This site on a phage head-tail joining protein poses a mixed chemical problem: acidic side chains lie close to arginines and aromatic rings, across helix, strand and loop. A binder, here a nanobody, must cover the rings while accommodating both kinds of charge. All structures and binding outcomes below come from computational prediction, and none has been measured in an experiment.

Target: MYRPRDPFTVSMLILKPYTKTVKMVATKTYPKPEEVQEDMRISASFRTFGGSESVSNGIVTIIDTAIIETWYRPDITADCQIYVYETGKTYDIIQTPEDIDMRHQFLKFKVKAIGGKP

Starting nanobody: QVQLQESGGGLVQPGGSLRLSCAASGDITSGTEMGWYRQAPGHQRELVAVKLSPSYSFYTESVKGRFTISRDNARKMVYLQMNSLKPEDTAVYYCNAVDNGGGYKGGRGGSYWGQGTQVTVSS

The predicted pose of the binder on its target:
Amino acid sequence: MYRPRDPFTVSMLILKPYTKTVKMVATKTYPKPEEVQEDMRISASFRTFGGSESVSNGIVTIIDTAIIETWYRPDITADCQIYVYETGKTYDIIQTPEDIDMRHQFLKFKVKAIGGKP
Amino acid sequence: QVQLQESGGGLVQPGGSLRLSCAASGDITSGTEMGWYRQAPGHQRELVAVKLSPSYSFYTESVKGRFTISRDNARKMVYLQMNSLKPEDTAVYYCNAVDNGGGYKGGRGGSYWGQGTQVTVSS
């Protein structure tokens, strides 16, 4: 039986994208934290790896990645972003969220920081 | 089961102050996240402030420096001190509690709402 390693003590917000017309062009947009309703607030664990290396065109870069675990919910998709209240940082989900052991108890997904923007 | 009741709303001139109070009853713990949302007519409800820990509170940008959220766990109270009020702050203010499991109703979590208290900032 799976048991989470860390307690779910970090307050976060799921940012679901929507389409907004900007200068007559349909643009994928994420809401500001204050625009998001309370049902998208989660308590989760956040575990960093201190930066992951990646290689692009022979250049090694350090990418901040983390693992997030929280209580199961079916509505988090890979195109969502995660806002961490305490740090003010936003992360992209880079792995389809996993329903651990398909038991509908815990949800796990991997994220990376968005360009270092707060 | 959690019940929330707001008080302290009213009519105030621009530049004035109000203090909202929210009394909580039921299964409130230190892990329950309490905060304030507001809704003006014709607008979506928006987050105003959330007390996330004893040392950290989140505020929407438009109220930073003017509003202060505080919480008394022993009395199960949460407060919103609103200073330098502007006409744009006119709204119904709602007390909110989000369960330790998060806000999603269909899982381990849930949320609770008060009935709201009207704040009107008008000259």

Numbering is sequential along each chain and follows no antibody scheme. Every change is made in the binder, and each step is compared with the running best, initially the starting nanobody.

## Step 1: G103R

Gly103, in the binder's CDR3, makes a backbone-to-backbone hydrogen bond with target Arg41. With arginine here, the design is predicted to bind far more weakly and is set aside. Arg103 bonds to the backbone of target Asp39 but sits near target Arg73, so charge repulsion is a likely cause.

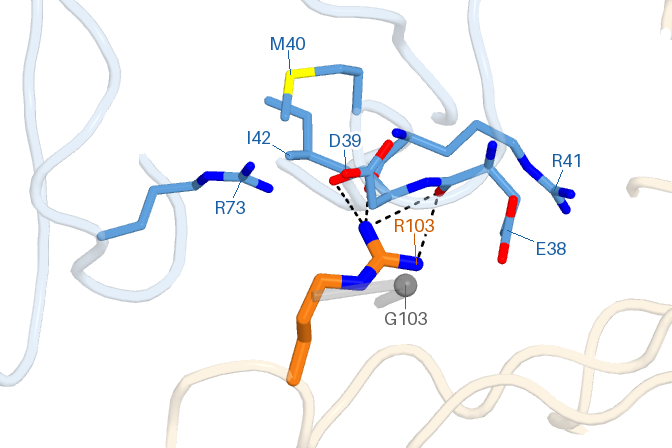
G103R near target Asp39, Arg41 and Arg73, with the old binder laid onto the new pose; in close-ups the old side chain is gray, the new one orange and target residues blue. Throughout, dashed lines are the polar contacts of just the one model drawn; the discussion ignores those that don't recur across predictions.

## Step 2: Y56A, F58W, G102P, G103P

In CDR2, Tyr56 contacts target Tyr85 and Glu86, and Phe58 lies against target Tyr83 and Tyr85. In CDR3, Gly102 grazes target Arg41 to Ser43, and Gly103 bonds to Arg41. Predicted binding is improved, and this becomes the running best.

Trp58 extends to target Pro33 and Glu34 and hydrogen-bonds to Tyr83, while Ala56 still touches Glu86. Pro102 meets target Trp71, and Pro103 has no stable contact. The larger indole and a stiffer loop may both help, but their effects cannot be separated.

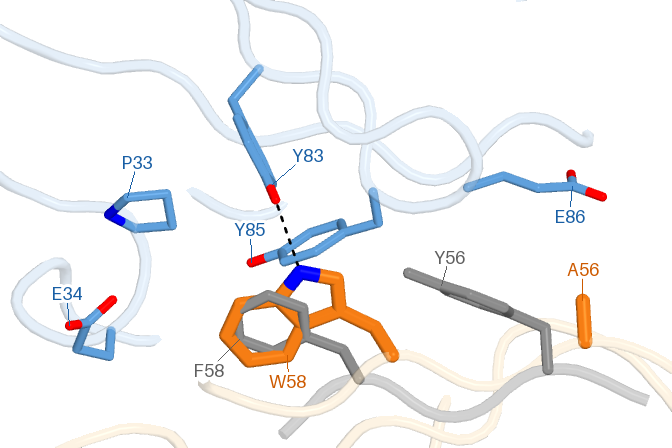
F58W and Y56A beside target Pro33, Glu34, Tyr83, Tyr85 and Glu86.

## Step 3: L52Q, N100R, P102D, G107D

Binder Leu52 rests on target Tyr85 and Glu86, Asn100 bonds to target Arg41 and Trp71, Pro102 lies on Trp71, and Gly107 brushes target Asp39. The variant comes out far behind in the prediction and is dropped. Arg100 shifts to target Thr9 and Ser43, Gln52 keeps only Tyr85, and both aspartates merely graze Trp71. A looser hold on that ring may contribute.

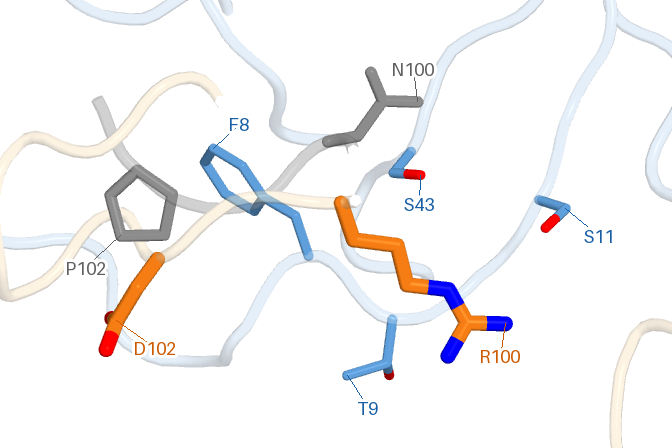
N100R and P102D near target Phe8, Thr9, Ser11 and Ser43, with the old binder laid onto the new pose.

## Step 4: W58F, N100Q, P102G, R108Y

Binder Trp58 spans target Pro33, Glu34, Tyr83 and Tyr85. Asn100 and Pro102 engage target Trp71, and Arg108 skims target Glu38 and Asp39. These changes are predicted to impair binding greatly and are not kept. Tyr108 settles against Asp39, but Phe58 reaches only the tyrosines, and Gln100 and Gly102 largely release Trp71. Either loss could matter.

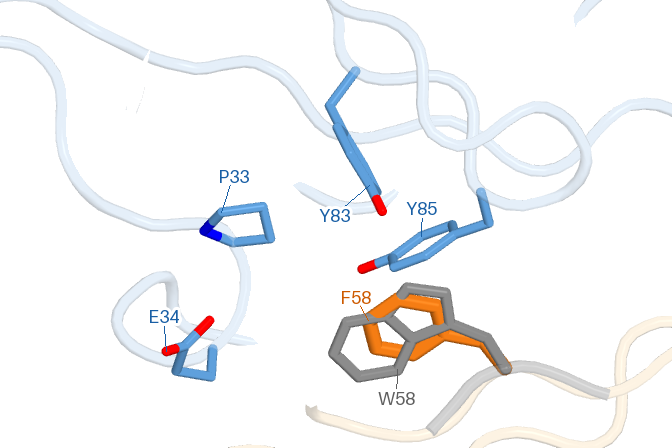
W58F among target Pro33, Glu34, Tyr83 and Tyr85.

## Step 5: E33S, A56R, N96E, G101F

Binder Glu33 forms a salt bridge with target Arg41 and bonds to target Ser11, while Asn96 also bonds to Arg41. Ala56 touches target Glu86, and Gly101 grazes target Trp71. The design is predicted to bind much worse and is discarded. No reliable binding arrangement emerges, so blaming the removal of Glu33's charge is only a guess.

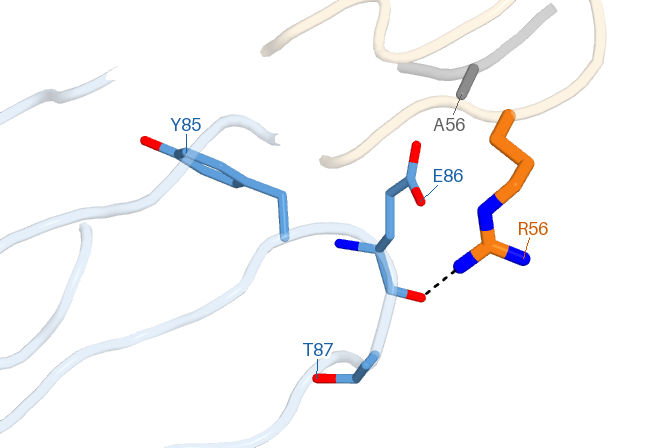
A56R near target Tyr85, Glu86 and Thr87.

## Step 6: W58Y, P102G, P103S, R108G

Binder Trp58 hydrogen-bonds to target Tyr83 and Pro102 lies on target Trp71, whereas Pro103 and Arg108 make little contact. Predicted binding is sharply reduced, so the running best stands. Ser103 bonds to the backbone of target Glu38 and Asp39, but Tyr58 loses the Tyr83 hydrogen bond, and Gly102 and Gly108 contribute little contact. Removing both prolines may also leave CDR3 too flexible.

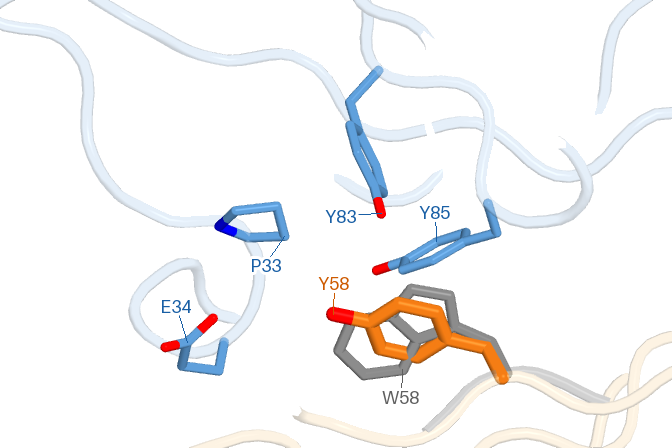
W58Y among target Pro33, Glu34, Tyr83 and Tyr85.

## Step 7: E33Q, N96L, N100Y, G107S

Binder Glu33, Asn96 and Asn100 all bond to target Arg41, and Gly107 brushes target Asp39. The variant is predicted to bind far more weakly and is dropped. Its placement on the target is uncertain. As in step 5, positions 33 and 96 change together, which suggests that Arg41 needs its original partners.

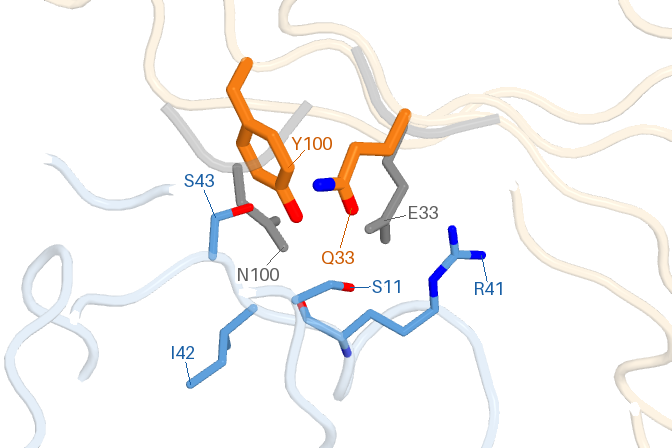
N100Y and E33Q near target Ser11, Arg41, Ile42 and Ser43, with the variant laid onto the earlier pose.

## Step 8: P54S

Pro54, in the binder's CDR2, has no lasting contact with the target. Serine is predicted to improve binding and is carried forward. Ser54 hydrogen-bonds to target Glu86, and binder Ser53 now bonds to the backbone of target Thr9. The gain probably comes from offering the carboxylate a donor and freeing the loop to adjust.

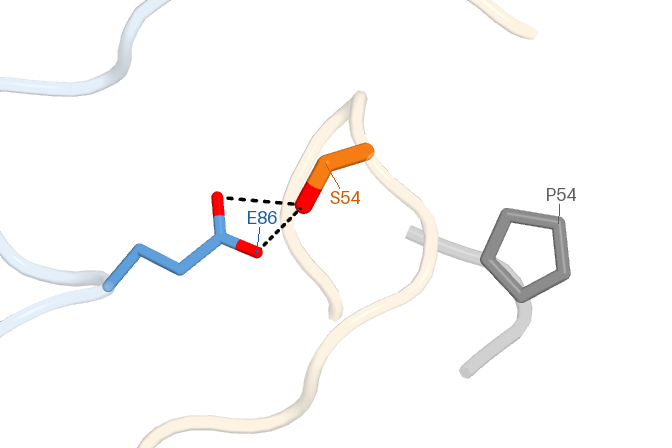
P54S beside target Glu86, with the old binder laid onto the new pose.

## Step 9: S53Y, S54K, Y104N, K105V

Binder Ser53 and Ser54 bond to target Thr9 and Glu86, respectively. Tyr104 lies on target Arg73 and Pro74, and Lys105 skims target His104 and Gln105. This set falls far behind in the prediction and is not retained. Tyr53 touches Thr9 without the hydrogen bond, and the other new residues find no stable partner. Lys54 does not pair with Glu86, suggesting that opposite charge needs suitable geometry too.

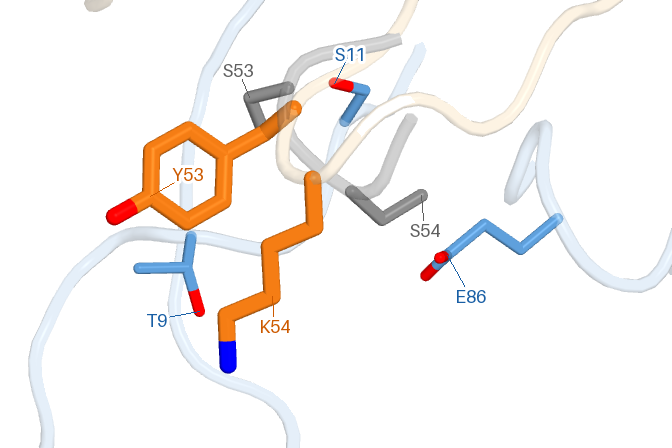
S53Y and S54K near target Thr9, Ser11 and Glu86.

## Step 10: S55G, N100F, G101A, G110K

Binder Ser55 and Gly110 have no stable contacts. Asn100 now touches target Ser43 and bonds through its backbone to target Trp71, which Gly101 grazes. The design is predicted to bind more tightly and becomes the running best.

Phe100 covers target Arg41, Ile42 and Ser43 while keeping the backbone bond, and Ala101 rests on Trp71. Gly55 and Lys110 stay unengaged, but binder Arg108 gains a salt bridge with target Asp75. Better nonpolar coverage is a plausible explanation, though no change is isolated.

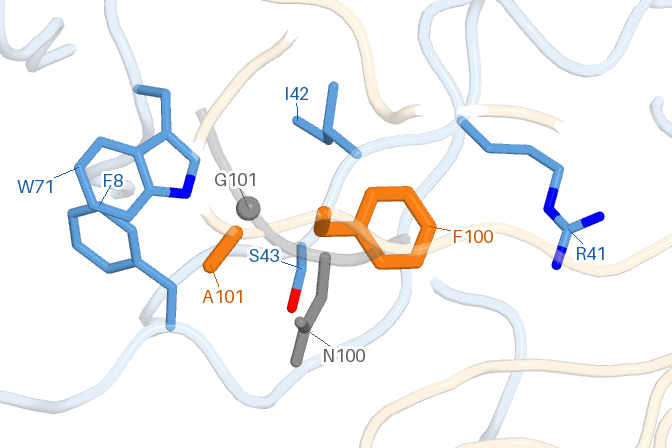
N100F and G101A beside target Phe8, Arg41, Ile42, Ser43 and Trp71.

## Step 11: V50E, L52I, W58F, G106W

Binder Leu52 and Trp58 flank target Tyr85, while Val50 grazes target Arg41 and Gly106 skims target Tyr72 to Pro74. Predicted binding is greatly reduced, and the changes are dropped. The complex is too uncertain for its contacts to explain why.

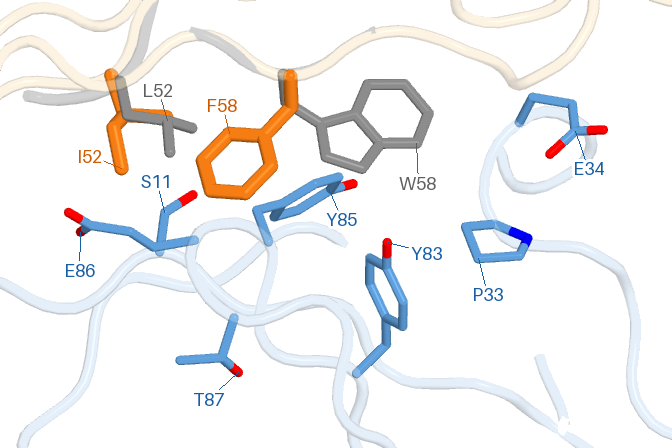
W58F and L52I near target Glu34, Tyr83, Tyr85 and Glu86, with the variant laid onto the earlier pose.

## Step 12: A56Y, W58F, A101G, R108G

Binder Ala56 touches target Glu86, Trp58 bonds to target Tyr83, Ala101 rests on target Trp71, and Arg108 forms salt bridges with target Asp39 and Asp75. The variant is predicted to bind far worse and is set aside. Tyr56 gains no new partner, while the smaller residues give up the Tyr83 bond, close contact with Trp71 and the salt bridges. These losses probably add up.

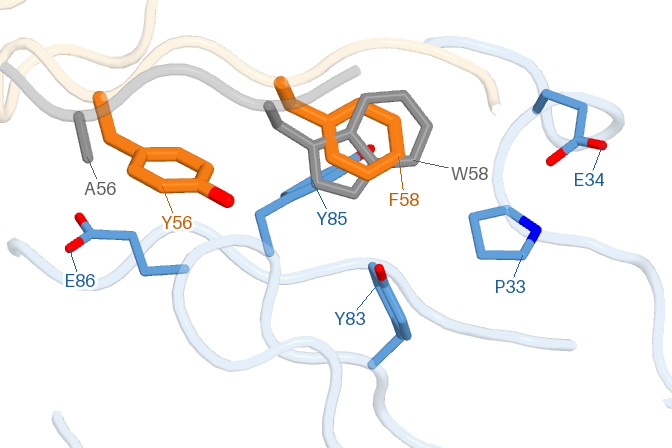
W58F and A56Y among target Pro33, Glu34, Tyr83, Tyr85 and Glu86.

## Step 13: S111E

Ser111, in the binder's CDR3, hydrogen-bonds to target Glu38. Glutamate is predicted to impair binding severely and is not kept. It places a negative charge beside Glu38, and binder Tyr37 loses its contacts with Glu38 and target Arg41. Repulsion probably disturbs this whole polar network.

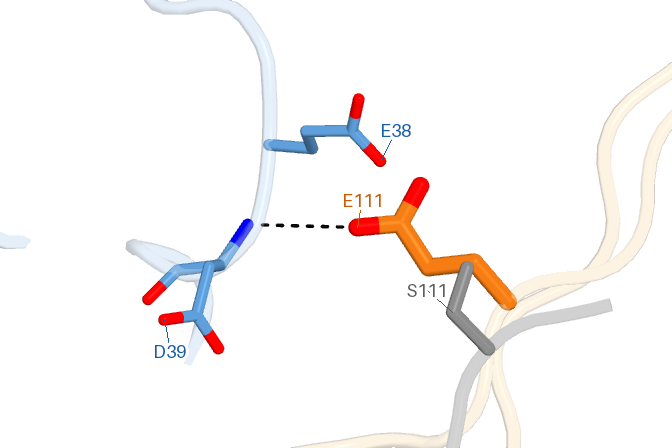
S111E beside target Glu38 and Asp39.

## Step 14: L52E, F100Y, A101S, G107N

Binder Leu52 lies on target Tyr85 and Glu86, Phe100 covers target Arg41 to Ser43, Ala101 meets target Trp71, and Gly107 skims Trp71 to Arg73. The combination is predicted to bind much more weakly and is discarded. No dependable complex is obtained, although an acid at binder position 52 could plausibly repel Glu86.

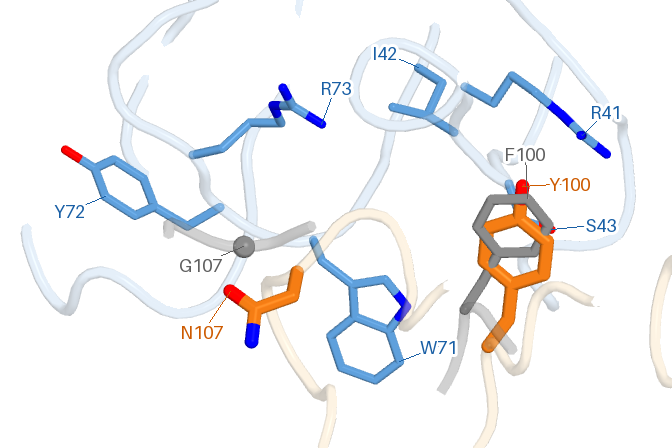
F100Y and G107N near target Arg41 to Ser43 and Trp71 to Arg73, with the variant laid onto the earlier pose.

## Step 15: F100Y

Binder Phe100 lies across target Arg41, Ile42 and Ser43. With tyrosine, predicted binding is essentially unchanged, and phenylalanine stays. Tyr100 makes the same contacts, so the hydroxyl appears to add little. The drop in step 14 therefore probably involves its other changes.

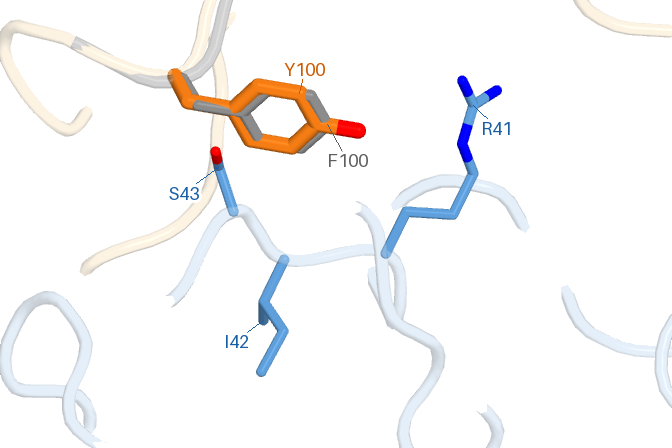
F100Y over target Arg41, Ile42 and Ser43.

## Step 16: G106N

Binder Gly106 lightly touches target Tyr72, Arg73 and Pro74. The variant comes out about level in the prediction, and glycine is retained. Asn106 touches the same residues just as lightly, suggesting a peripheral position.

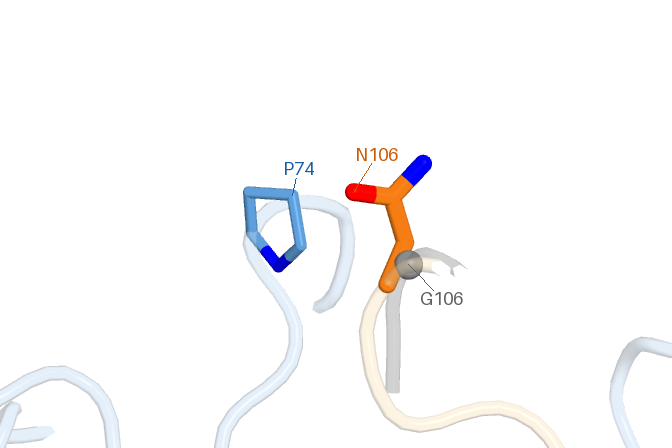
G106N beside target Pro74.

## The resulting design

The overall best comes from step 10 and carries Y56A, F58W, G102P, G103P, P54S, S55G, N100F, G101A and G110K. It is predicted to bind far more tightly than the starting nanobody, with a confidently modelled interface.

Final nanobody: QVQLQESGGGLVQPGGSLRLSCAASGDITSGTEMGWYRQAPGHQRELVAVKLSSGASWYTESVKGRFTISRDNARKMVYLQMNSLKPEDTAVYYCNAVDFAPPYKGGRGKSYWGQGTQVTVSS

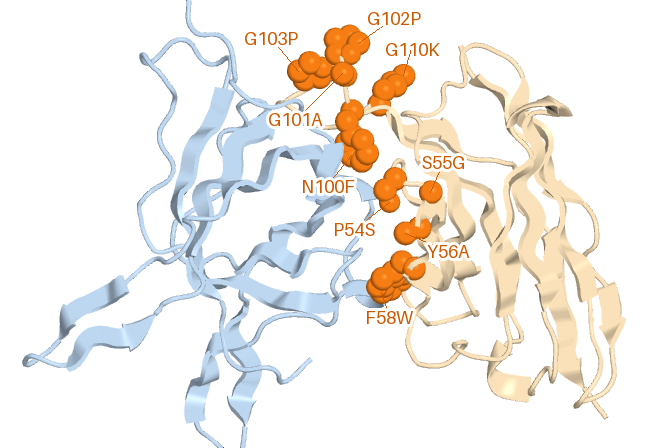
The whole final complex, with the target pale blue, the binder pale orange and side chains that differ from the start as orange spheres.

The predictions favor keeping the polar core. Binder Glu33, Tyr37 and Asn96 supply an acid and hydrogen-bond acceptors to target Arg41, while binder Arg45, Ser111 and Trp113 supply a positive charge and donors to target Glu38. In CDR2, they favor a small donor at 54 for target Glu86, with leucine at 52 and tryptophan at 58 around target Tyr85. In CDR3, they favor an aromatic ring at 100, small nonpolar residues and prolines at 101 to 103 near target Trp71, and arginine at 108 for target Asp39 and Asp75.

The clearest choices to avoid, each predicted to weaken binding on its own, are glutamate at binder position 111, beside target Glu38, and arginine at 103, near target Arg73. Replacing binder Glu33 or Asn96, or shrinking Trp58, also looks unfavorable, although those changes are seen only in combination with others.